Side-chain substitutions in a nanobody against a HigA antidote protein

The site on this target, a HigA-family addiction module antidote protein from Bacteroidota, mixes hydrophobic side chains with acidic and basic ones, mostly on helices. A binder must cover nonpolar surface while accommodating the charges around it. All structures and changes in binding described here come from computational assessment of predicted interfaces, not from measurement.

Target sequence: MKRHKSLLIHPGEILREEVIKDRNLTIVEASKLLNVSRLTLSNIVNEKSGITPNMALKIAYVFGGNAELWFRLQQNYDFALAEQAFEIEGLHKHFAH

Starting nanobody: QWQLVESGGGLVQAGGSLRLSCTASGFDGDILDIGWYRQTAGNEREWVAFILLFGALRYADSVKGRFTISRDNAKNTVYLQMNSLKPEDTAVYYCAALVLTLYAALEYWGQGTPVTVSS

A model of the two together, with the target as the first chain:
């Protein structure tokens, strides 16, 4: 198992490696426990989709932990990705005096 | 500022035990993982044992069954109980944490505590 040193950590990696895999669950089994489709969960753990607030609540309820932490992990990822892609061209500062 | 301070290292005979402690201060925010690396002379640091964000425990194959990592949240302290020590466990042991910020994970290291296992 690799220690996390990446600046761009998708919460799906954490869900896959620290929750689902640690409990010896298949994606099918975990999706049933979360009452979501296999495709929905697969997209999250393969880092194709993010964790919504409702999904964070489900994960915390079923597997334990803190729903707000799952949501913060997603916010961290989204902001880092947006910052990486951010283009200032065409934007002009408009500050109040 | 985040600070990690190790203690508990020393000299021990093969087959013996030691308990390392790592106390975190300035701890404000989310720790993605915290645990231990070790380094022998002339080699890169290797990971040993970690507690992950959601409480999962991970061990390097070379220490499974002999080492146990644990945490006391009231004391902000992580412990490494090292049993059945072997001469090849001789190393400087470093506490390390990966801390979640607004946009990045930042790595923090202790200064290290030496462990010597004599045959």
């Amino acid at each position: 198992m690799k220690r996390h040193k990446s600046l761009l950590i998708h919460p799906g990696e954490i869900l896959r490696e620290e929750v689902i895999k640690d409990r010896n669950l298949t994606i099918v089994e975990a999706s049933k426990l979360l009452n979501v489709s296999r495709l929905t969960l697969s997209n999250i753990v393969n880092e194709k989709s993010g964790i919504t607030p409702n999904m964070a609540l489900k994960i915390a309820y079923v597997f334990g932990g803190n729903a707000e932490l799952w949501f913060r992990l997603q916010q961290n990822y989204d902001f880092a990705l947006a910052e990486q892609a951010f283009e200032i061209e065409g934007l002009h500062k408009h500050f109040a005096h | 500022q985040w600070q990690l301070v190790e203690s508990g290292g020393g000299l021990v005979q093969a087959g013996g035990s030691l308990r390392l402690s790592c106390t975190a201060s300035g701890f404000d925010g989310d720790i993605l993982d915290i645990g231990w690396y070790r380094q022998t002379a002339g080699n890169e640091r290797e990971w040993v044992a970690f507690i992950l964000l959601f409480g999962a425990l991970r061990y390097a194959d070379s220490v499974k069954g002999r080492f146990t990592i644990s945490r006391d949240n009231a004391k902000n302290t992580v412990y490494l109980q090292m049993n059945s020590l072997k001469p090849e466990d001789t190393a400087v042991y470093y506490c390390a944490a990966l801390v979640l910020t607004l946009y990045a994970a930042l790595e923090y290291w202790g200064q290290g505590t030496p462990v010597t296992v004599s045959s």

Numbering is sequential along each chain and follows no antibody scheme. Each design is made from the parent, the best design up to that point, and compared with it.

1. The model suggests that Ala104 to Arg with Ala105 to Thr, both in CDR3, raises affinity. Arg104 keeps the backbone hydrogen bond to target Asn76 and adds a salt bridge to target Glu83, while Thr105 only brushes target Leu7, Ile9 and Asn76. The new charge pair is a plausible contributor, but neither substitution is tested alone. This design becomes the parent.

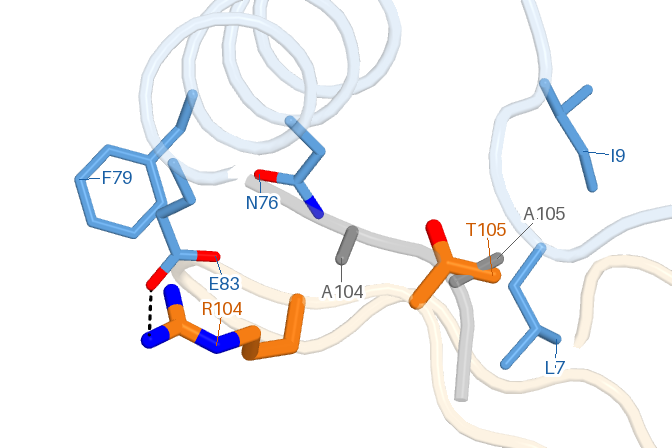
Ala104 to Arg and Ala105 to Thr near target Leu7, Asn76 and Glu83, with the old binder overlaid on the new pose, old side chains gray, new ones orange and target residues blue. Dashes in these pictures mark polar contacts in a single prediction; a bond that most other predictions lack is treated as absent in the text.

2. Leu53 to Phe, in CDR2, is predicted to make the nanobody bind worse. Either residue rests against target Leu69 and forms a backbone hydrogen bond to target Glu18, so the contacts do not explain the loss. The parent keeps leucine.

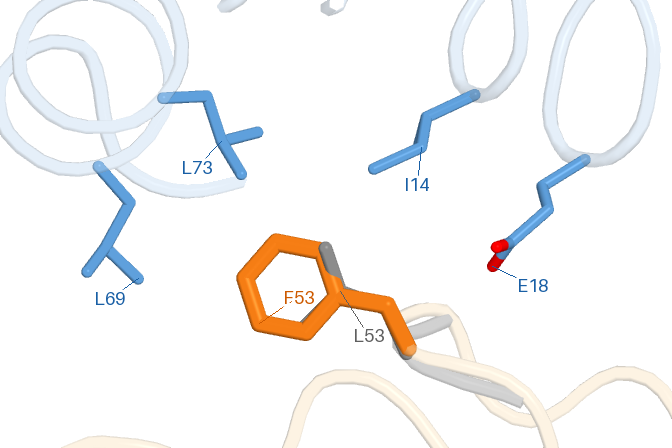
Leu53 to Phe, with target Ile14, Glu18, Leu69 and Leu73.

3. The CDR3 variant Leu98 to Gln is expected to be far less able to bind. Leu98 lies against target Arg3, His4 and Leu7, whereas the glutamine variant cannot be placed reliably. A polar amide may be a poor replacement for that nonpolar packing, although no dependable structure confirms this. Leu98 stays.

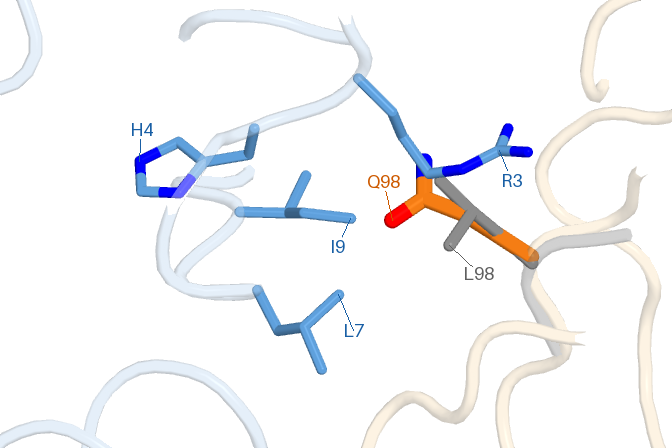
Leu98 to Gln, with target Arg3, His4, Leu7 and Ile9.

4. Ala56 to Gly in CDR2, with Tyr103 to Trp in CDR3, leaves modelled affinity higher. Both positions remain marginal, with 56 grazing target Asp22 and 103 grazing target Asn76 and Phe79. Binder Phe54, however, gains packing against target Gly65. Glycine's flexibility may let CDR2 settle closer, though this pair cannot separate the two effects. Both substitutions are carried forward.

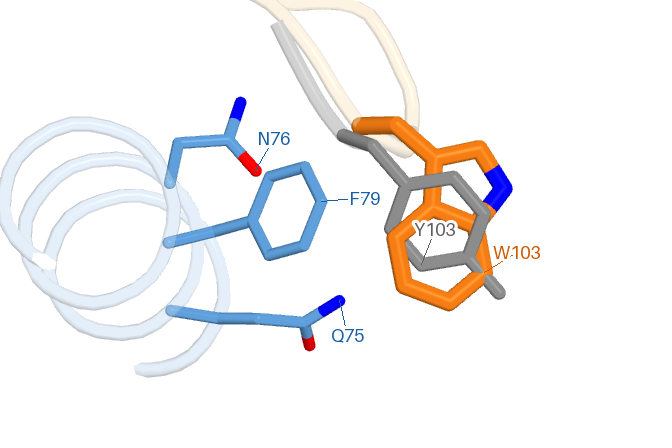
Tyr103 to Trp, with target Gln75, Asn76 and Phe79.

5. Ala96 to Trp and Arg104 to Trp, both in CDR3, are computed to weaken binding. Ala96 skims target Arg3, but Trp96 finds no lasting partner. Trp104 lies against target Phe79 and Glu83 without arginine's salt bridge. Binder Tyr37 and Phe50 also lose target Arg3, and binder Asp33 sits near the like-charged target Glu18. Lost charge pairing and added bulk could both contribute, and the parent is retained.

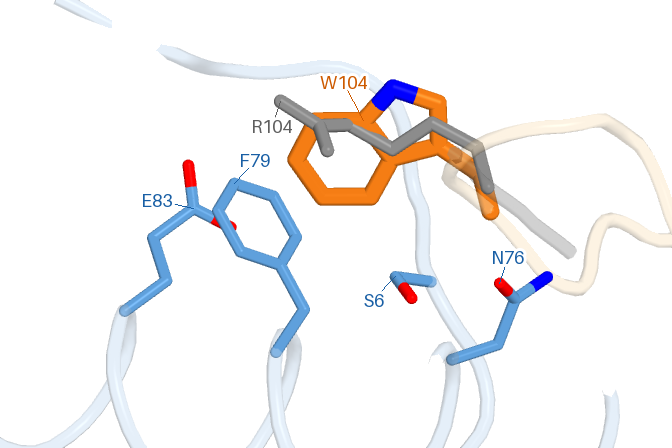
Arg104 to Trp, with target Ser6, Asn76, Phe79 and Glu83.

6. The CDR3 reversion Trp103 to Tyr is expected to leave the nanobody about as able to bind. Either ring makes only glancing contact with target Asn76 and Phe79. This points to Gly56 as the likelier source of the gain in design 4. The parent keeps Trp103.

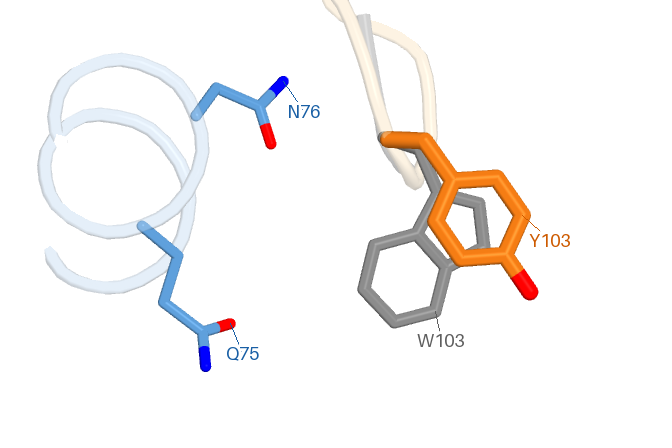
Trp103 to Tyr, with target Gln75 and Asn76.

7. The model suggests that Glu107 to Leu, in CDR3, increases affinity. A salt bridge to target Arg3 gives way to packing against target His4. Binder framework residue Tyr37 likewise transfers its hydrogen bond and packing from Arg3 to His4, and binder Phe50 gains target Met1. This rearranged fit around the target's N-terminus appears to outweigh the lost charge pair. The design becomes the parent.

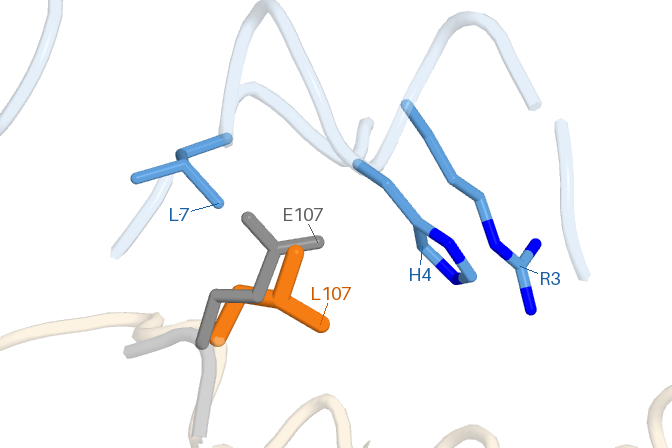
Glu107 to Leu, with target Arg3, His4 and Leu7.

8. Asp33 to Arg in CDR1, with Arg104 to Ala in CDR3, makes predicted binding worse. Asp33 forms a salt bridge with target Arg3 and a hydrogen bond with target His4, whereas Arg33 pairs with target Glu13. Ala104 meets target Ser6 but gives up Phe79 and Glu83. Binder Tyr37 also loses His4, and new backbone hydrogen bonds from binder Thr105 apparently do not compensate. Neither substitution is kept.

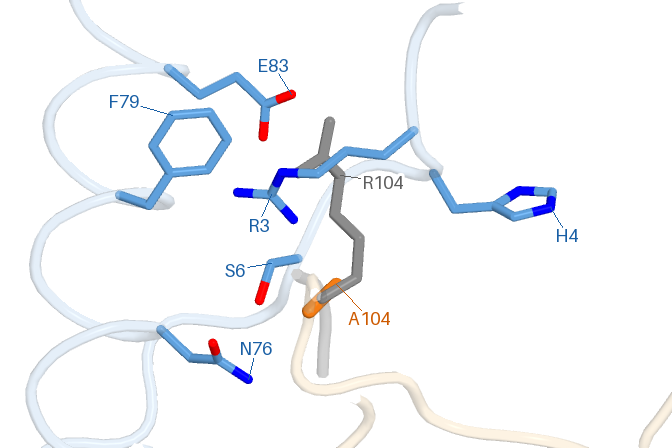
Arg104 to Ala, with target Ser6, Asn76, Phe79 and Glu83.

9. The variant with Asp33 to Phe in CDR1 and Thr105 to Ser in CDR3 is expected to be much less able to bind. Phe33 lacks the carboxylate that engages target Arg3 and His4, and only grazes target Leu7. Ser105, a methyl group smaller than threonine, loses the packing against target Ile9. Binder Tyr37 and Trp47 also release target His4 and Met1, respectively, suggesting a wider loosening. The parent stands.

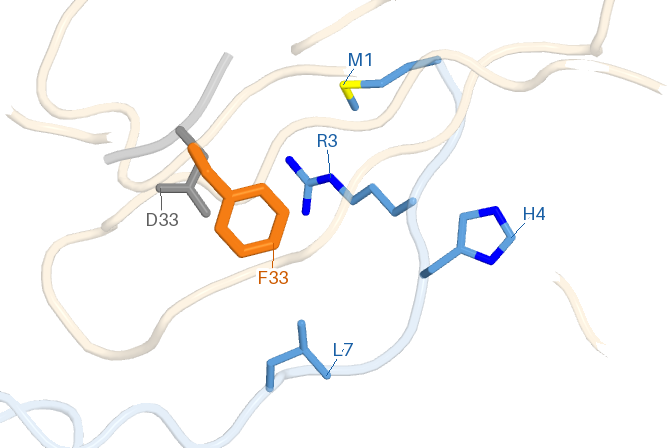
Asp33 to Phe, with target Met1, Arg3, His4 and Leu7.

10. Trp103 to Asn and Thr105 to Ile, both in CDR3, leave modelled affinity about where it was. Position 103 stays peripheral, while Ile105 extends its packing from target Ile9 to Leu7 and Asn76. Binder Thr101 and Arg104 lose their backbone hydrogen bonds to Asn76, so gains and losses may cancel. The parent is unchanged.

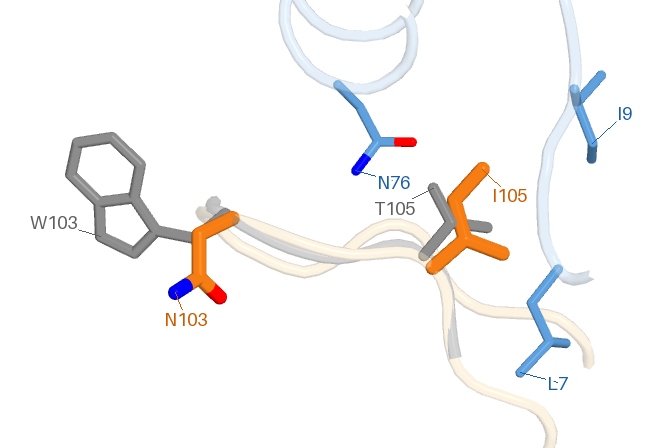
Trp103 to Asn and Thr105 to Ile, with target Leu7, Ile9 and Asn76.

11. Phe54 to Thr in CDR2, with Leu102 to His in CDR3, is predicted to make binding far worse. Phe54 nestles among target Ile14, Glu18, Val19, Gly64, Gly65 and Trp70. Thr54 retains only Gly64, and the binder shifts on the target. Position 102 stays at the fringe, near target Arg72 and Asn76. Emptying a largely hydrophobic pocket is a plausible cause, although the substitutions are not separated. Both are discarded.

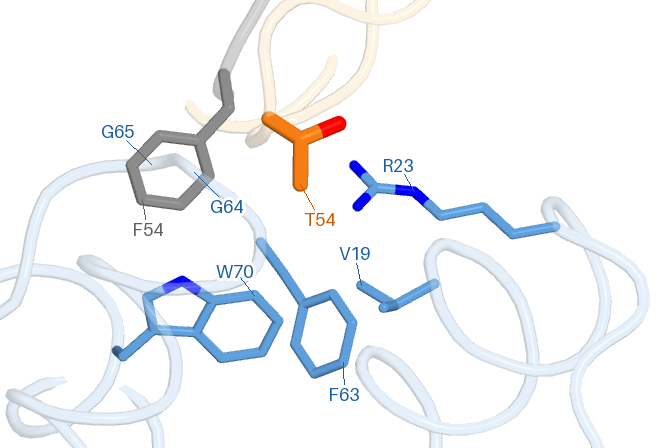
Phe54 to Thr near target Val19, Gly64, Gly65 and Trp70, with the old binder overlaid on the new pose.

12. With Phe50 to Gln in CDR2 and Leu98 to Thr in CDR3, the nanobody is expected to be less able to bind. Phe50 covers target Met1 and His4, but Gln50 holds no stable contact. Leu98 rests on target Arg3, His4 and Ile9, while the shorter Thr98 only brushes Leu7 and Ile9. Binder Asp33 and Tyr37 lose their hydrogen bonds to His4, which suggests that nonpolar packing supports them. The parent is retained.

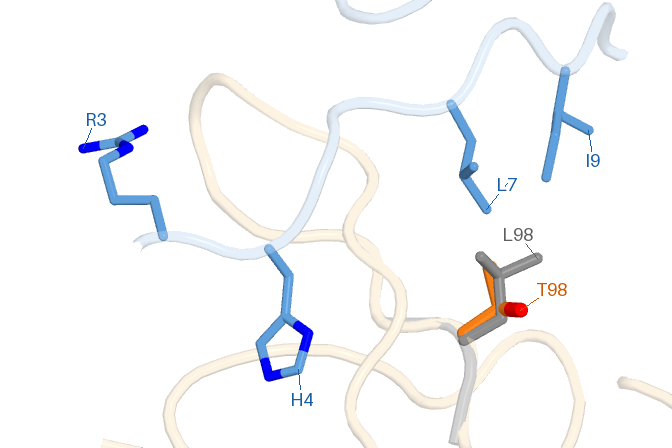
Leu98 to Thr, with target Arg3, His4, Leu7 and Ile9.

13. The model suggests that Asp30 to Gln, in CDR1, leaves affinity essentially unchanged. The salt bridge to target Arg72 disappears, as does binder Leu100's backbone hydrogen bond to that residue, and contact with target Leu69 fades. Removing a negative charge near target Glu68 may offset these losses. Asp30 stays.

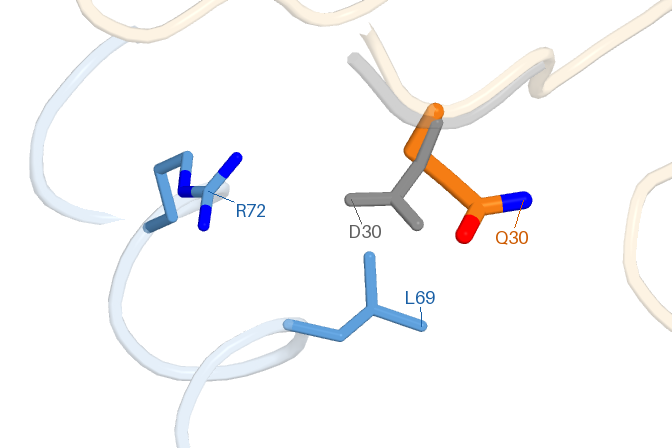
Asp30 to Gln, with target Leu69 and Arg72.

14. Asp33 to Ser in CDR1, with Arg104 to Leu in CDR3, is computed to weaken binding greatly. Ser33 no longer holds target Arg3 or His4. Leu104 keeps the backbone hydrogen bond to target Asn76 but trades target Phe79 and Glu83 for Ser6. Binder Tyr37 and Trp47 again lose their N-terminal contacts. Removing charge pairs in separate parts of the site probably contributes, and the parent stands.

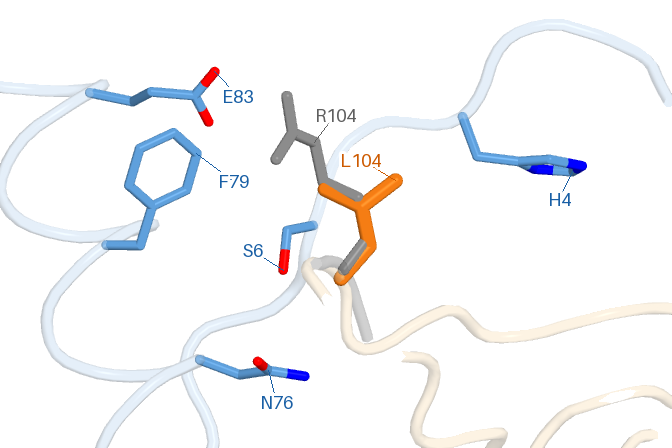
Arg104 to Leu, with target Ser6, Asn76, Phe79 and Glu83.

15. The CDR3 variant with Leu100 to Trp and Thr101 to Ala is expected to be far less able to bind. Trp100 keeps leucine's packing against target Arg72, Leu73 and Asn76, reaches Leu69 and hydrogen bonds to Asn76. However, both positions lose their backbone hydrogen bonds to the target, and binder Thr105 leaves target Ile9. The larger ring, the loss of threonine or both may unseat the loop. Neither is carried forward.

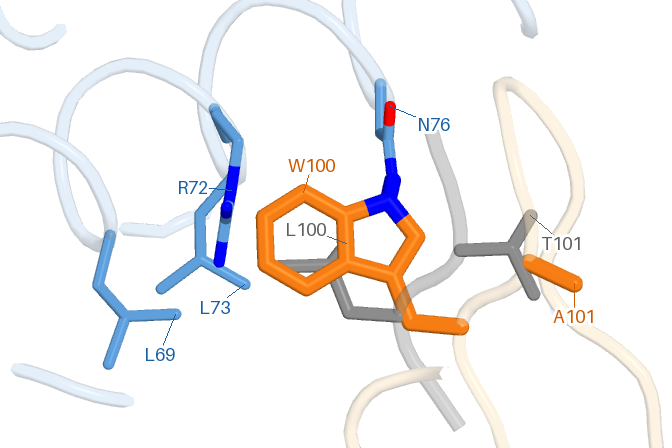
Leu100 to Trp and Thr101 to Ala, with target Leu69, Arg72, Leu73 and Asn76.

16. Arg58 to Asn in CDR2, with Leu100 to Tyr in CDR3, leaves modelled affinity much lower. The short, neutral Asn58 loses the salt bridge to target Asp22 and the hydrogen bond to the backbone of target Glu17. Tyr100 gains target Leu69 but loses packing on target Asn76 and the backbone hydrogen bond to target Arg72. Either substitution could account for the drop, and the parent is retained.

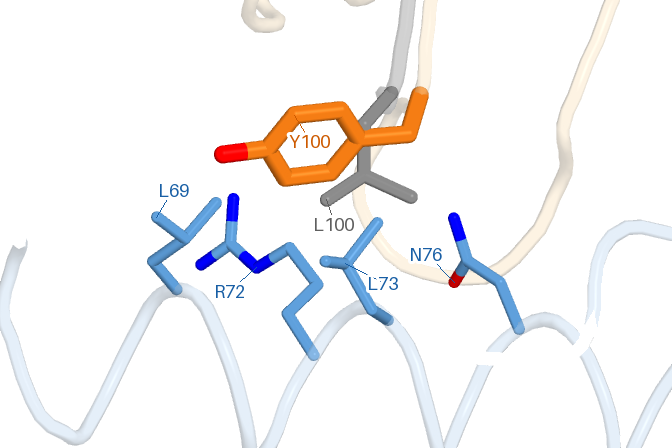
Leu100 to Tyr, with target Leu69, Arg72, Leu73 and Asn76.

The best overall is design 7, which carries Ala56 to Gly, Tyr103 to Trp, Ala104 to Arg, Ala105 to Thr and Glu107 to Leu. It is predicted to bind far better than the starting nanobody, and its interface is modelled with confidence.

Final sequence: QWQLVESGGGLVQAGGSLRLSCTASGFDGDILDIGWYRQTAGNEREWVAFILLFGGLRYADSVKGRFTISRDNAKNTVYLQMNSLKPEDTAVYYCAALVLTLWRTLLYWGQGTPVTVSS

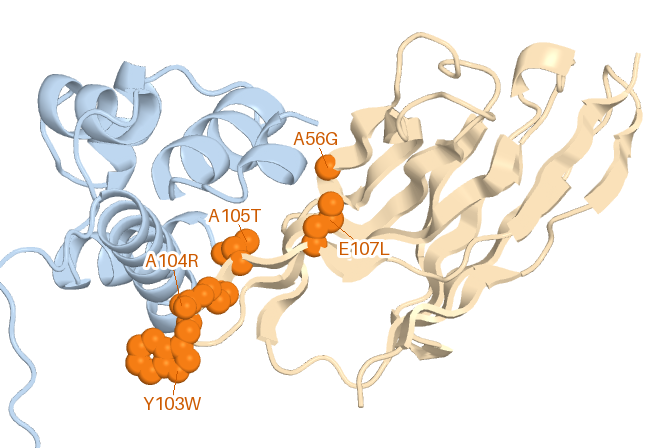
The final complex, with the target pale blue, the binder pale orange and side chains that differ from the start as orange spheres.

Against this target, the predictions favor fitted hydrophobic side chains flanked by complementary charges. Binder Phe54 fills the pocket around target Ile14, Val19 and Trp70, with leucine preferred at 53 and probably glycine at 56. Binder Trp47, Phe50, Leu98 and Leu107 cover the target's N-terminal segment, where binder Asp33 and Tyr37 add polar contacts. Binder Arg58 and Arg104 pair with target Asp22 and Glu83, and binder Leu100 and Thr101 lie along the helix bearing target Arg72 and Asn76.

Binder positions 30 and 103 tolerate the substitutions tried, and leucine outranks glutamate at 107, so not every salt bridge needs preserving. The predictions disfavor polar residues at 98 and phenylalanine at 53. On the less direct evidence of paired substitutions, they also disfavor large aromatics at 100, polar replacements at 50 and 54, and loss of the acid at 33 or the arginines at 58 and 104.